Researcher: What surface does the binder cover on this target, a flavoprotein domain-containing protein?

The target sequence is MTNILIGATGSIAAIKIPLLVDFFQKHANINVKVVLTESAHFFVKDMEIHCPVYREQDEWNEWKKISDPILHIELRNWADIMVIAPLDANTLGKLANGLCDNLLTCVLRAWDVSKPVVACPAMNTSMWHHPFTAKHLQVLESVLDYKIIQPISKKLACGDTGIGAMAESQYISDYVLEMIDGKVLAGLTVEDVNK

The starting minibinder, 84 residues long, is GLSQEEKDNFVEIAEEIKEVNPNATDKELARRLKKFYPNITFAEIRELRDLAAKELGDPEFRFIYELTLALIEVNKEEEAEEGQ

Folding the sequences together gives this model.
């Protein structure tokens, strides 16, 4: 059984979360949970997501007494893989600087570095080309060992195209499923598999 | 008037909504889009329509053009329901 935790942040690409969840749940050996930032919730609030969904307020509501479980620790312990889809520029900056001011960033700040994190950026083209984007992605890759799925091109109102759209949901699903089949999960690294 | 960023956001949101609803009619897509722009005015919709009309040879802008026509219909329906 493989537990996938999906973190969704503030991009229109968050409306693809129900499709991504459904792709994973086709597999009987996969369990899925979703954590939404409040910005992501705005995009999906009228959509049905076929798995447990958590928001910032759920941690506040569940913590009533000293013996109660801490939700971000429970989610971190439960997850075998984190998939951040979409990863907006704001949360990218928070993760690169070790901030943990919401449920998702607290999960990730306490994350077991031996477990894989796949991050799927989505932001407008101007943000994608901003120098901080490249610097923050370098931190995620080099310091945190995240796997980054590059954004793709999208149409702009001027008629041109610009990079910044989240990768296709089928591609993200296939990438994560290949990690599971390639024995990357459960503490094996890509290097261990390739030996 | 709409800023360049607001126009780019509209185009992106419209394309993303179409992608997740490949079999939806333009009117169905317009209703979903209206949830992101509940207060969009007829003047703003016409501005987006006129933007798309400049590039009707581009299939993506032809889609945006047809979507703005459907959005006008949705706005009229909502005004009639509210103005009863």
């Amino acid at each position: 059984m493989t537990n996938i935790l999906i973190g969704a942040t503030g991009s229109i690409a968050a409306i693809k979360i129900p499709l991504l969840v459904d792709f994973f749940q086709k597999h009987a050996n996969i369990n899925v949970k979703v954590v939404l930032t409040e910005s992501a919730h705005f995009f999906v609030k009228d959509m049905e997501i076929h798995c447990p969904v958590y928001r910032e307020q759920d941690e506040w509501n569940e913590w009533k007494k000293i013996s109660d479980p801490i939700l971000h620790i429970e989610l971190r312990n439960w997850a075998d893989i984190m998939v951040i889809a979409p990863l907006d520029a704001n949360t990218l900056g928070k993760l690169a600087n070790g901030l943990c001011d919401n449920l998702l960033t607290c999960v990730l700040r306490a994350w077991d570095v031996s477990k894989p994190v796949v991050a799927c950026p989505a932001m407008n083209t101007s943000m994608w080309h901003h120098p901080f984007t490249a610097k923050h992605l370098q931190v995620l890759e080099s310091v945190l060992d995240y796997k980054i799925i590059q954004p793709i091109s999208k149409k702009l109102a001027c008629g041109d195209t610009g990079i910044g759209a989240m990768a296709e949901s089928q591609y993200i699903s296939d990438y994560v499923l290949e990690m599971i089949d390639g024995k990357v999960l459960a503490g094996l690294t890509v290097e261990d598999v390739n030996k | 008037g709409l800023s360049q960023e607001e126009k780019d956001n509209f185009v992106e949101i419209a394309e993303e909504i179409k992608e997740v609803n490949p079999n939806a009619t333009d009117k169905e897509l317009a209703r979903r889009l209206k949830k992101f722009y509940p207060n969009i005015t007829f003047a703003e919709i016409r501005e987006l329509r006129d933007l798309a009309a400049k590039e009707l040879g581009d299939p993506e802008f032809r889609f945006i053009y047809e979507l703005t026509l459907a959005l006008i219909e949705v706005n009229k329906e909502e005004e009639a329901e509210e103005g009863q």

Modeller: It covers a helical patch, including the target's Ile12, Ile15, Lys16, Phe42 and Phe43, plus a stretch of strand and loop from Lys154 to Gly159. The binder's first helix spans both. All structures and binding effects here come from computational prediction, with no laboratory measurement behind them. Each round compares a replacement with the working design, the best variant so far.

Researcher: How would binding shift if the binder took on K35H?

Modeller: It is predicted to stay about level. Lys35, in the binder's second helix, rests against the target's Asp46. Histidine hydrogen-bonds to that aspartate and to the target's Phe42 backbone, and touches its Lys45, yet these additions bring no clear benefit.

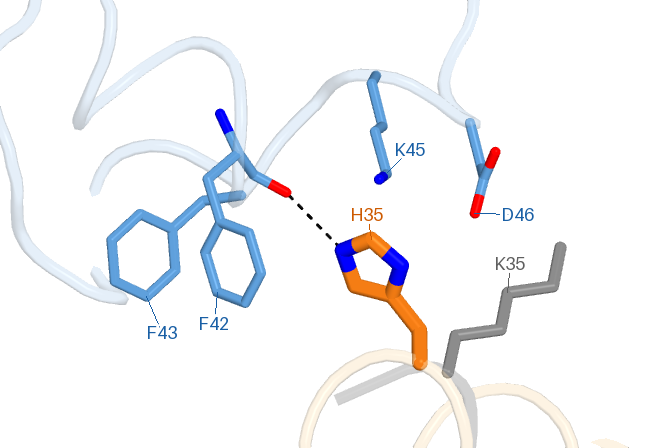
K35H is shown with the old side chain in gray, the new one in orange, and target residues Phe42, Phe43, Lys45 and Asp46 in blue. Each close-up shows one of several predicted models, with close polar atoms joined by dashes; the text counts only contacts that most of the models share.

Researcher: Would K7V make the binder better?

Modeller: Probably not; the prediction is worse. Lys7, in the binder's first helix, only grazes the target's Ala157, and the valine variant cannot be placed reliably on the target. Valine's poor fit to helices may contribute, but the contacts offer no explanation.

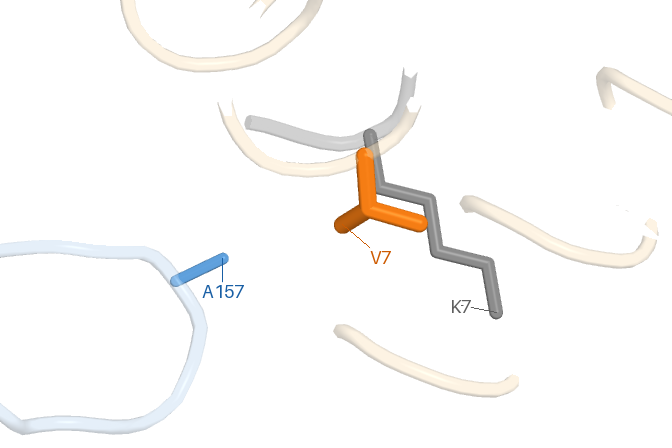
K7V is shown with the target's Ala157.

Researcher: If the working design acquires E19D, which way would binding move?

Modeller: Probably nowhere; the prediction stays flat. Glu19, in the binder's first helix, forms a salt bridge with the target's Lys16. The shorter aspartate keeps it, suggesting that either length of acid serves.

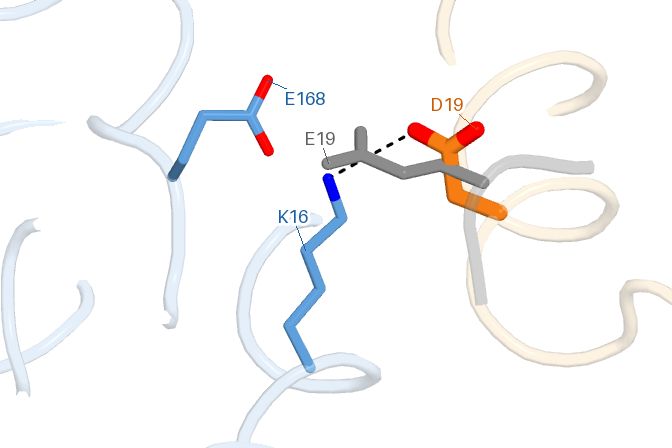
E19D is shown with the target's Lys16 and Glu168.

Researcher: How would binding shift with N21Y?

Modeller: It is predicted to strengthen greatly, and N21Y enters the working design. Asn21, in the loop after the binder's first helix, has no lasting target contact, whereas tyrosine lies against the target's Met47. Aromatic rings pair well with methionine's flexible, sulfur-containing side chain, so this plausibly extends the nonpolar interface.

The neighbouring contacts also rearrange. Binder Asn9 now meets target Ile12, and binder Ile13 and Glu16 reach target Ile15. Meanwhile, binder Glu16 and Phe36 leave target Ile12, and binder Val11 leaves target Lys155. Some of the gain may come from this altered seating.

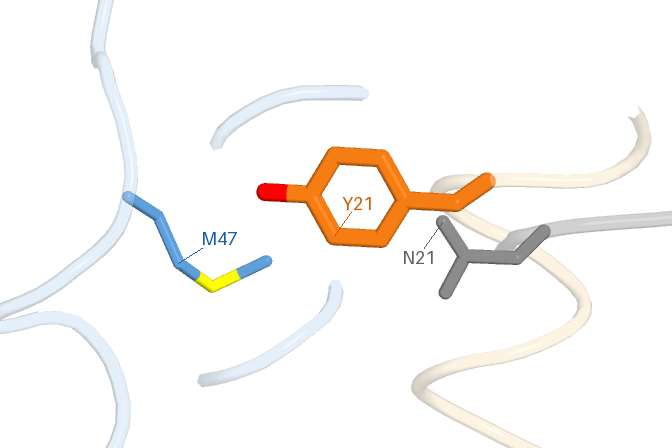
N21Y is shown with the target's Met47.

Researcher: Would E60L improve the binder?

Modeller: Probably not; it looks unchanged in the model. Glu60, in the binder's fourth helix, leans on the target's Lys155, and leucine does likewise. The starting design's salt bridge here is already absent, which may be why removing the charge costs little.

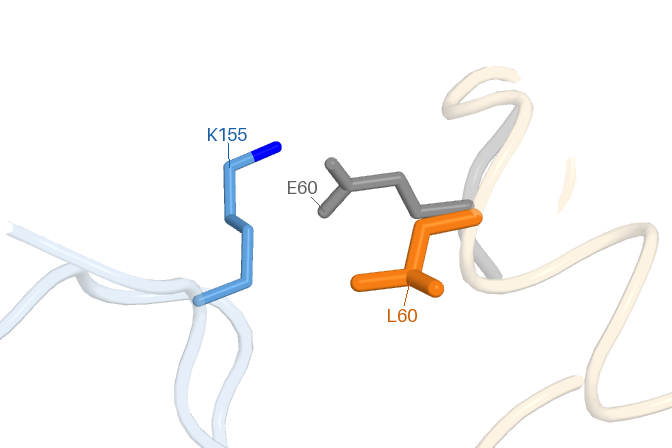
E60L is shown with the target's Lys155.

Researcher: Suppose the working design acquires N9A. Where does binding go?

Modeller: Downward, the model predicts. Asn9, in the binder's first helix, sits against the target's Ile12, which alanine hardly reaches. Although alanine suits helices, it seems too short to preserve useful packing here.

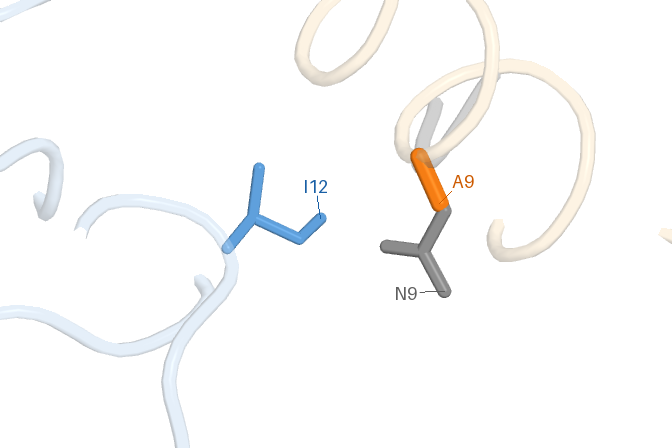
N9A is shown with the target's Ile12.

Researcher: How would binding respond to K35I?

Modeller: No real shift is expected. Isoleucine touches the target's Asp46 just as the binder's Lys35 does. With lysine, histidine and isoleucine faring alike, a positive charge appears unnecessary at this position.

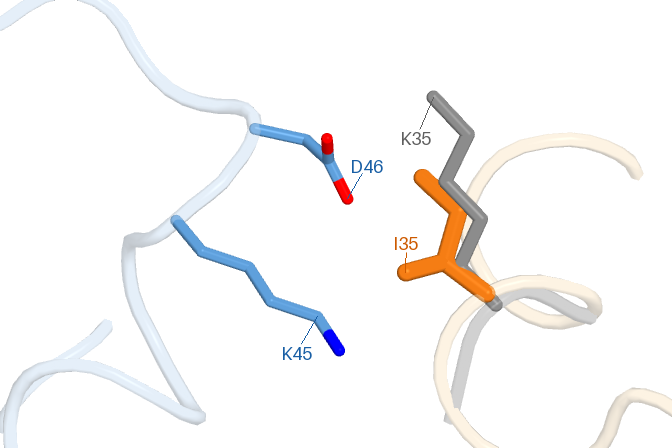
K35I is shown with the target's Lys45 and Asp46.

Researcher: Would I17L make the binder better?

Modeller: Probably, yes. The prediction improves, so I17L joins N21Y in the working design. Both isoleucine and leucine at this site in the binder's first helix contact the target's Ile15, so the contacts alone don't explain the gain. Leucine branches farther from the backbone and generally favors helices more, which might improve the fit or steady the helix.

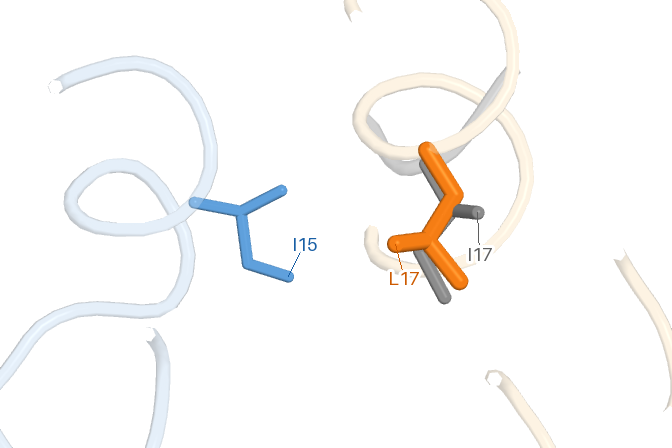
I17L is shown with the target's Ile15.

Researcher: With D8I added, which direction would binding move?

Modeller: Most likely neither; computed binding stays flat. Asp8, in the binder's first helix, touches the target's Leu156 and hydrogen-bonds to its Ala157 backbone. Isoleucine exchanges these for contact with the target's Cys158.

Elsewhere, target Lys154 switches its salt bridge from binder Glu12 to Glu16, binder Val11 reaches target Leu156, and binder Leu51 moves from target Ala157 to Cys158. The gains and losses may cancel.

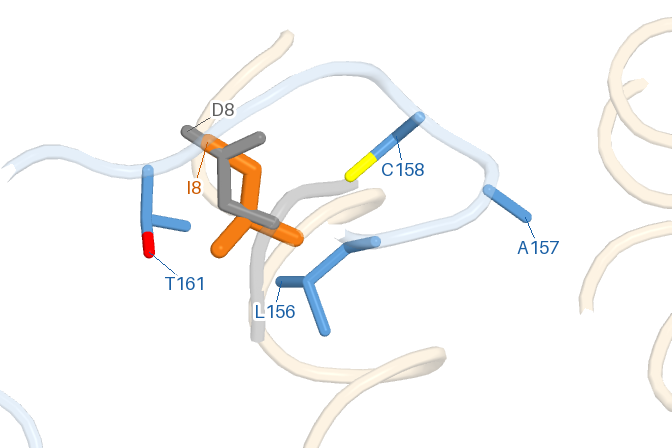
D8I is shown with the target's Leu156, Ala157, Cys158 and Thr161.

Researcher: How would binding shift if the binder took on E12F?

Modeller: It is predicted to weaken. Glu12, in the binder's first helix, lies against the target's Ile12 and Lys154 and forms a salt bridge with the lysine. Phenylalanine keeps both neighbours and adds the target's Leu156, but cannot form a salt bridge. The extra nonpolar contact apparently fails to make up for losing the acid or accommodating a bulky ring.

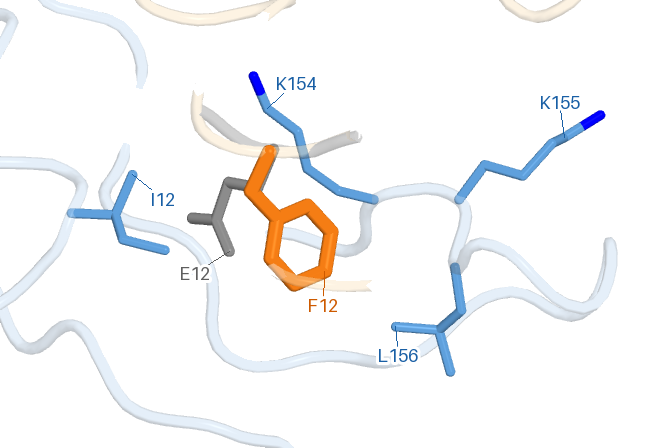
E12F is shown with the target's Ile12, Lys154, Lys155 and Leu156.

Researcher: Would E16A give a better binder?

Modeller: Yes, according to the prediction, and the working design takes it on. Glu16, in the binder's first helix, contacts the target's Ile15 and Lys16, with a salt bridge to the latter. Alanine loses the bridge but still touches both. Binder Glu19 now nestles against target Lys16, while binder Val20 leaves it. A small, helix-favoring residue may suit this spot because it avoids holding a charge against the target's nonpolar Ile15.

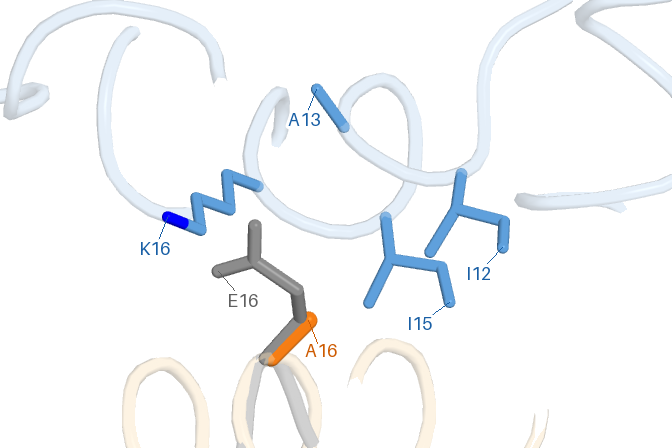
E16A is shown with the target's Ile12, Ala13, Ile15 and Lys16.

Researcher: If the working design acquires E60W, where does binding move?

Modeller: Probably nowhere, in the model. The binder's Glu60 by now only brushes the target's Lys155. Tryptophan makes fuller contact with it but, like leucine earlier, gives no advantage, suggesting that little depends on this position.

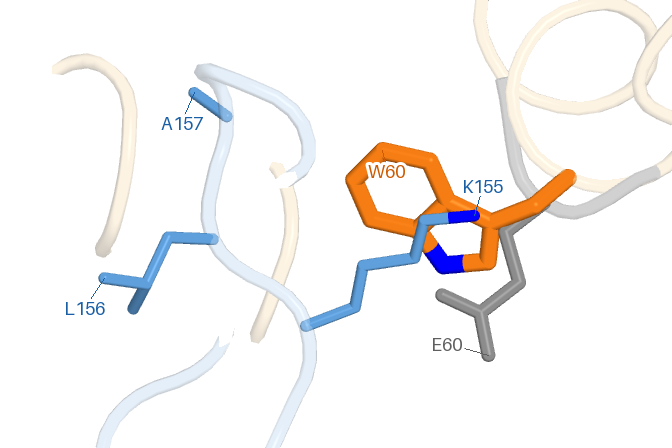
E60W is shown with the target's Lys155, Leu156 and Ala157.

Researcher: How would D8I shift binding now that the binder has Ala16?

Modeller: Again, no shift is predicted. The binder gives up Asp8's contact with target Leu156 and its hydrogen bond to target Ala157, while isoleucine meets the target's Cys158 and Thr161. Binder Gln4 gains a hydrogen bond to the target's Cys158 backbone, and binder Val11 reaches target Leu156 and Cys158. However, target Lys155 loses its salt bridge with binder Asp58 and its contact with binder Phe61. It looks like another even trade.

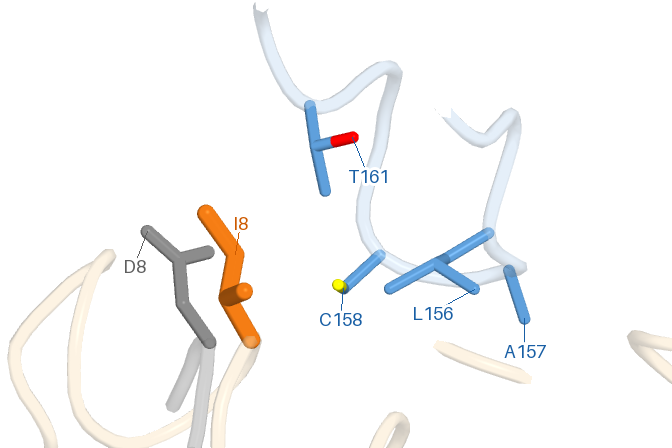
D8I is shown with target residues Leu156, Ala157, Cys158 and Thr161.

Researcher: Would V74T make the binder better?

Modeller: Probably not; the computed result is about the same. Neither valine nor the similarly sized, more polar threonine at this site in the binder's fourth helix keeps contact with the target, which likely explains the indifference.

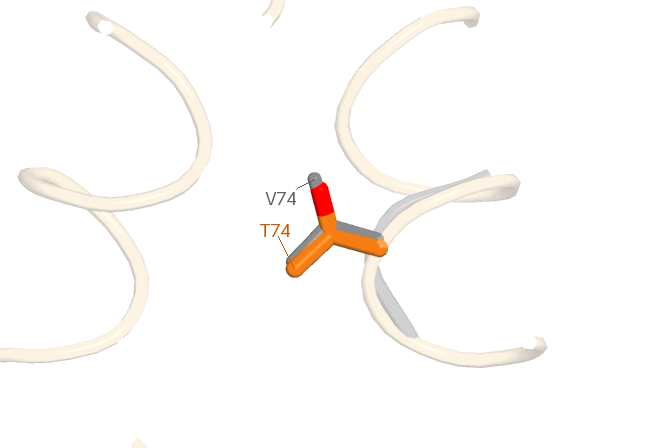
V74T is shown with no target residue near enough to draw.

Researcher: If F36Y is added, which way would binding move?

Modeller: It is expected to stay flat. Phe36, in the binder's second helix, sits against the target's Ile15, Phe42 and Phe43. Tyrosine preserves those contacts and adds a hydrogen bond to the target's Phe43 backbone. The ring seems to do the useful work, and the new bond may merely replace one made with water.

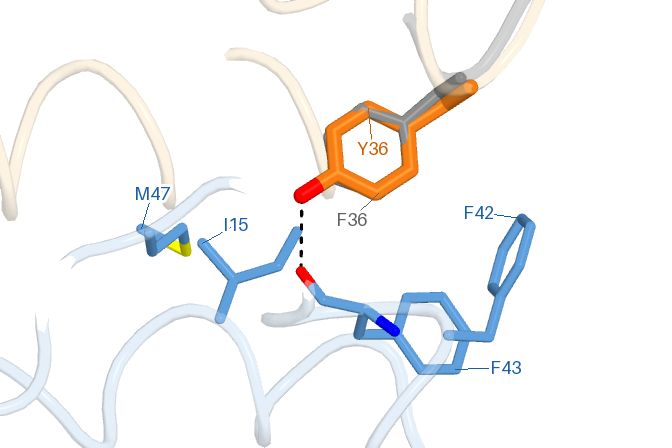
F36Y is shown with the target's Ile15, Phe42, Phe43 and Met47.

Researcher: How would binding shift if the binder took on Q4H?

Modeller: The model predicts no real change. Gln4, in the binder's first helix, skims the target's Ala157 and Cys158, and histidine settles more fully on the cysteine. Target Lys155 gains a salt bridge with binder Glu55 but loses contact with binder Phe61, changes that may offset each other.

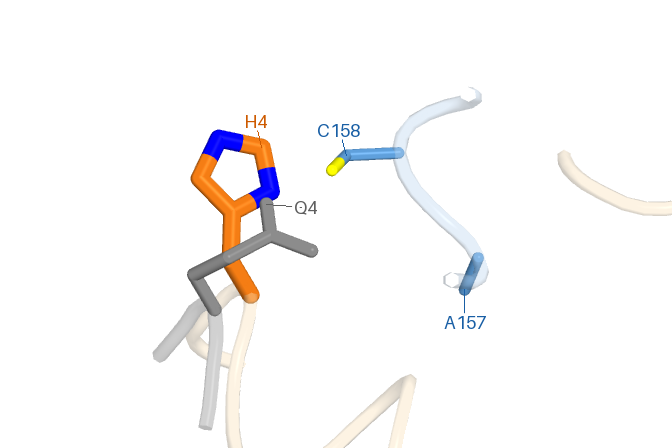
Q4H is shown with the target's Ala157 and Cys158.

Researcher: Which design ranks best overall?

Modeller: The one carrying E16A+I17L+N21Y. It is predicted to be far better than the start, and its interface is modelled with confidence.

Its sequence is GLSQEEKDNFVEIAEALKEVYPNATDKELARRLKKFYPNITFAEIRELRDLAAKELGDPEFRFIYELTLALIEVNKEEEAEEGQ

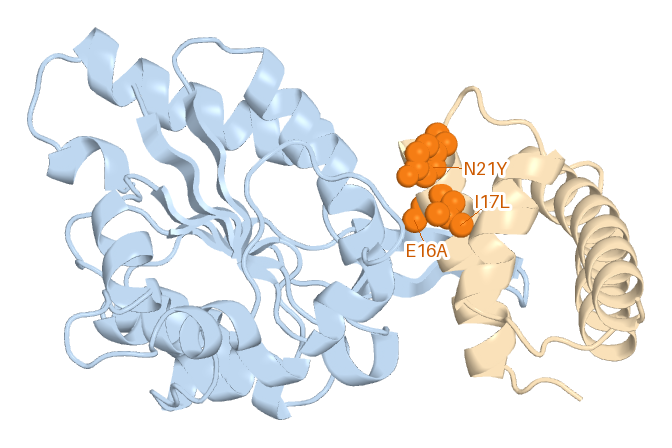
The whole final complex is shown with the target in pale blue, the binder in pale orange and the side chains of E16A+I17L+N21Y as orange spheres.

Researcher: What does this target want from a binder?

Modeller: The predictions favor nonpolar cover for the target's Ile15 and its surroundings. On the binder, that means an aromatic Tyr21 against target Met47, Leu17 and a small Ala16 against target Ile15, support from Ile13 and Val20, and either phenylalanine or tyrosine at position 36 against target Phe42 and Phe43.

Around that patch, they favor a binder side chain at position 9 long enough to reach target Ile12, and either acid serves at position 19, facing target Lys16. Binder Glu12 is preferred to phenylalanine, although its salt bridge to target Lys154 is absent from the final model. Binder Asp8, Leu51, Asp58 and Phe61 cover the target's Lys155 to Gly159 stretch.

The replacements to avoid are K7V, N9A and E12F. Those tried at binder positions 4, 8, 35, 60 and 74 make little difference, and an added contact alone is no assurance of stronger predicted binding.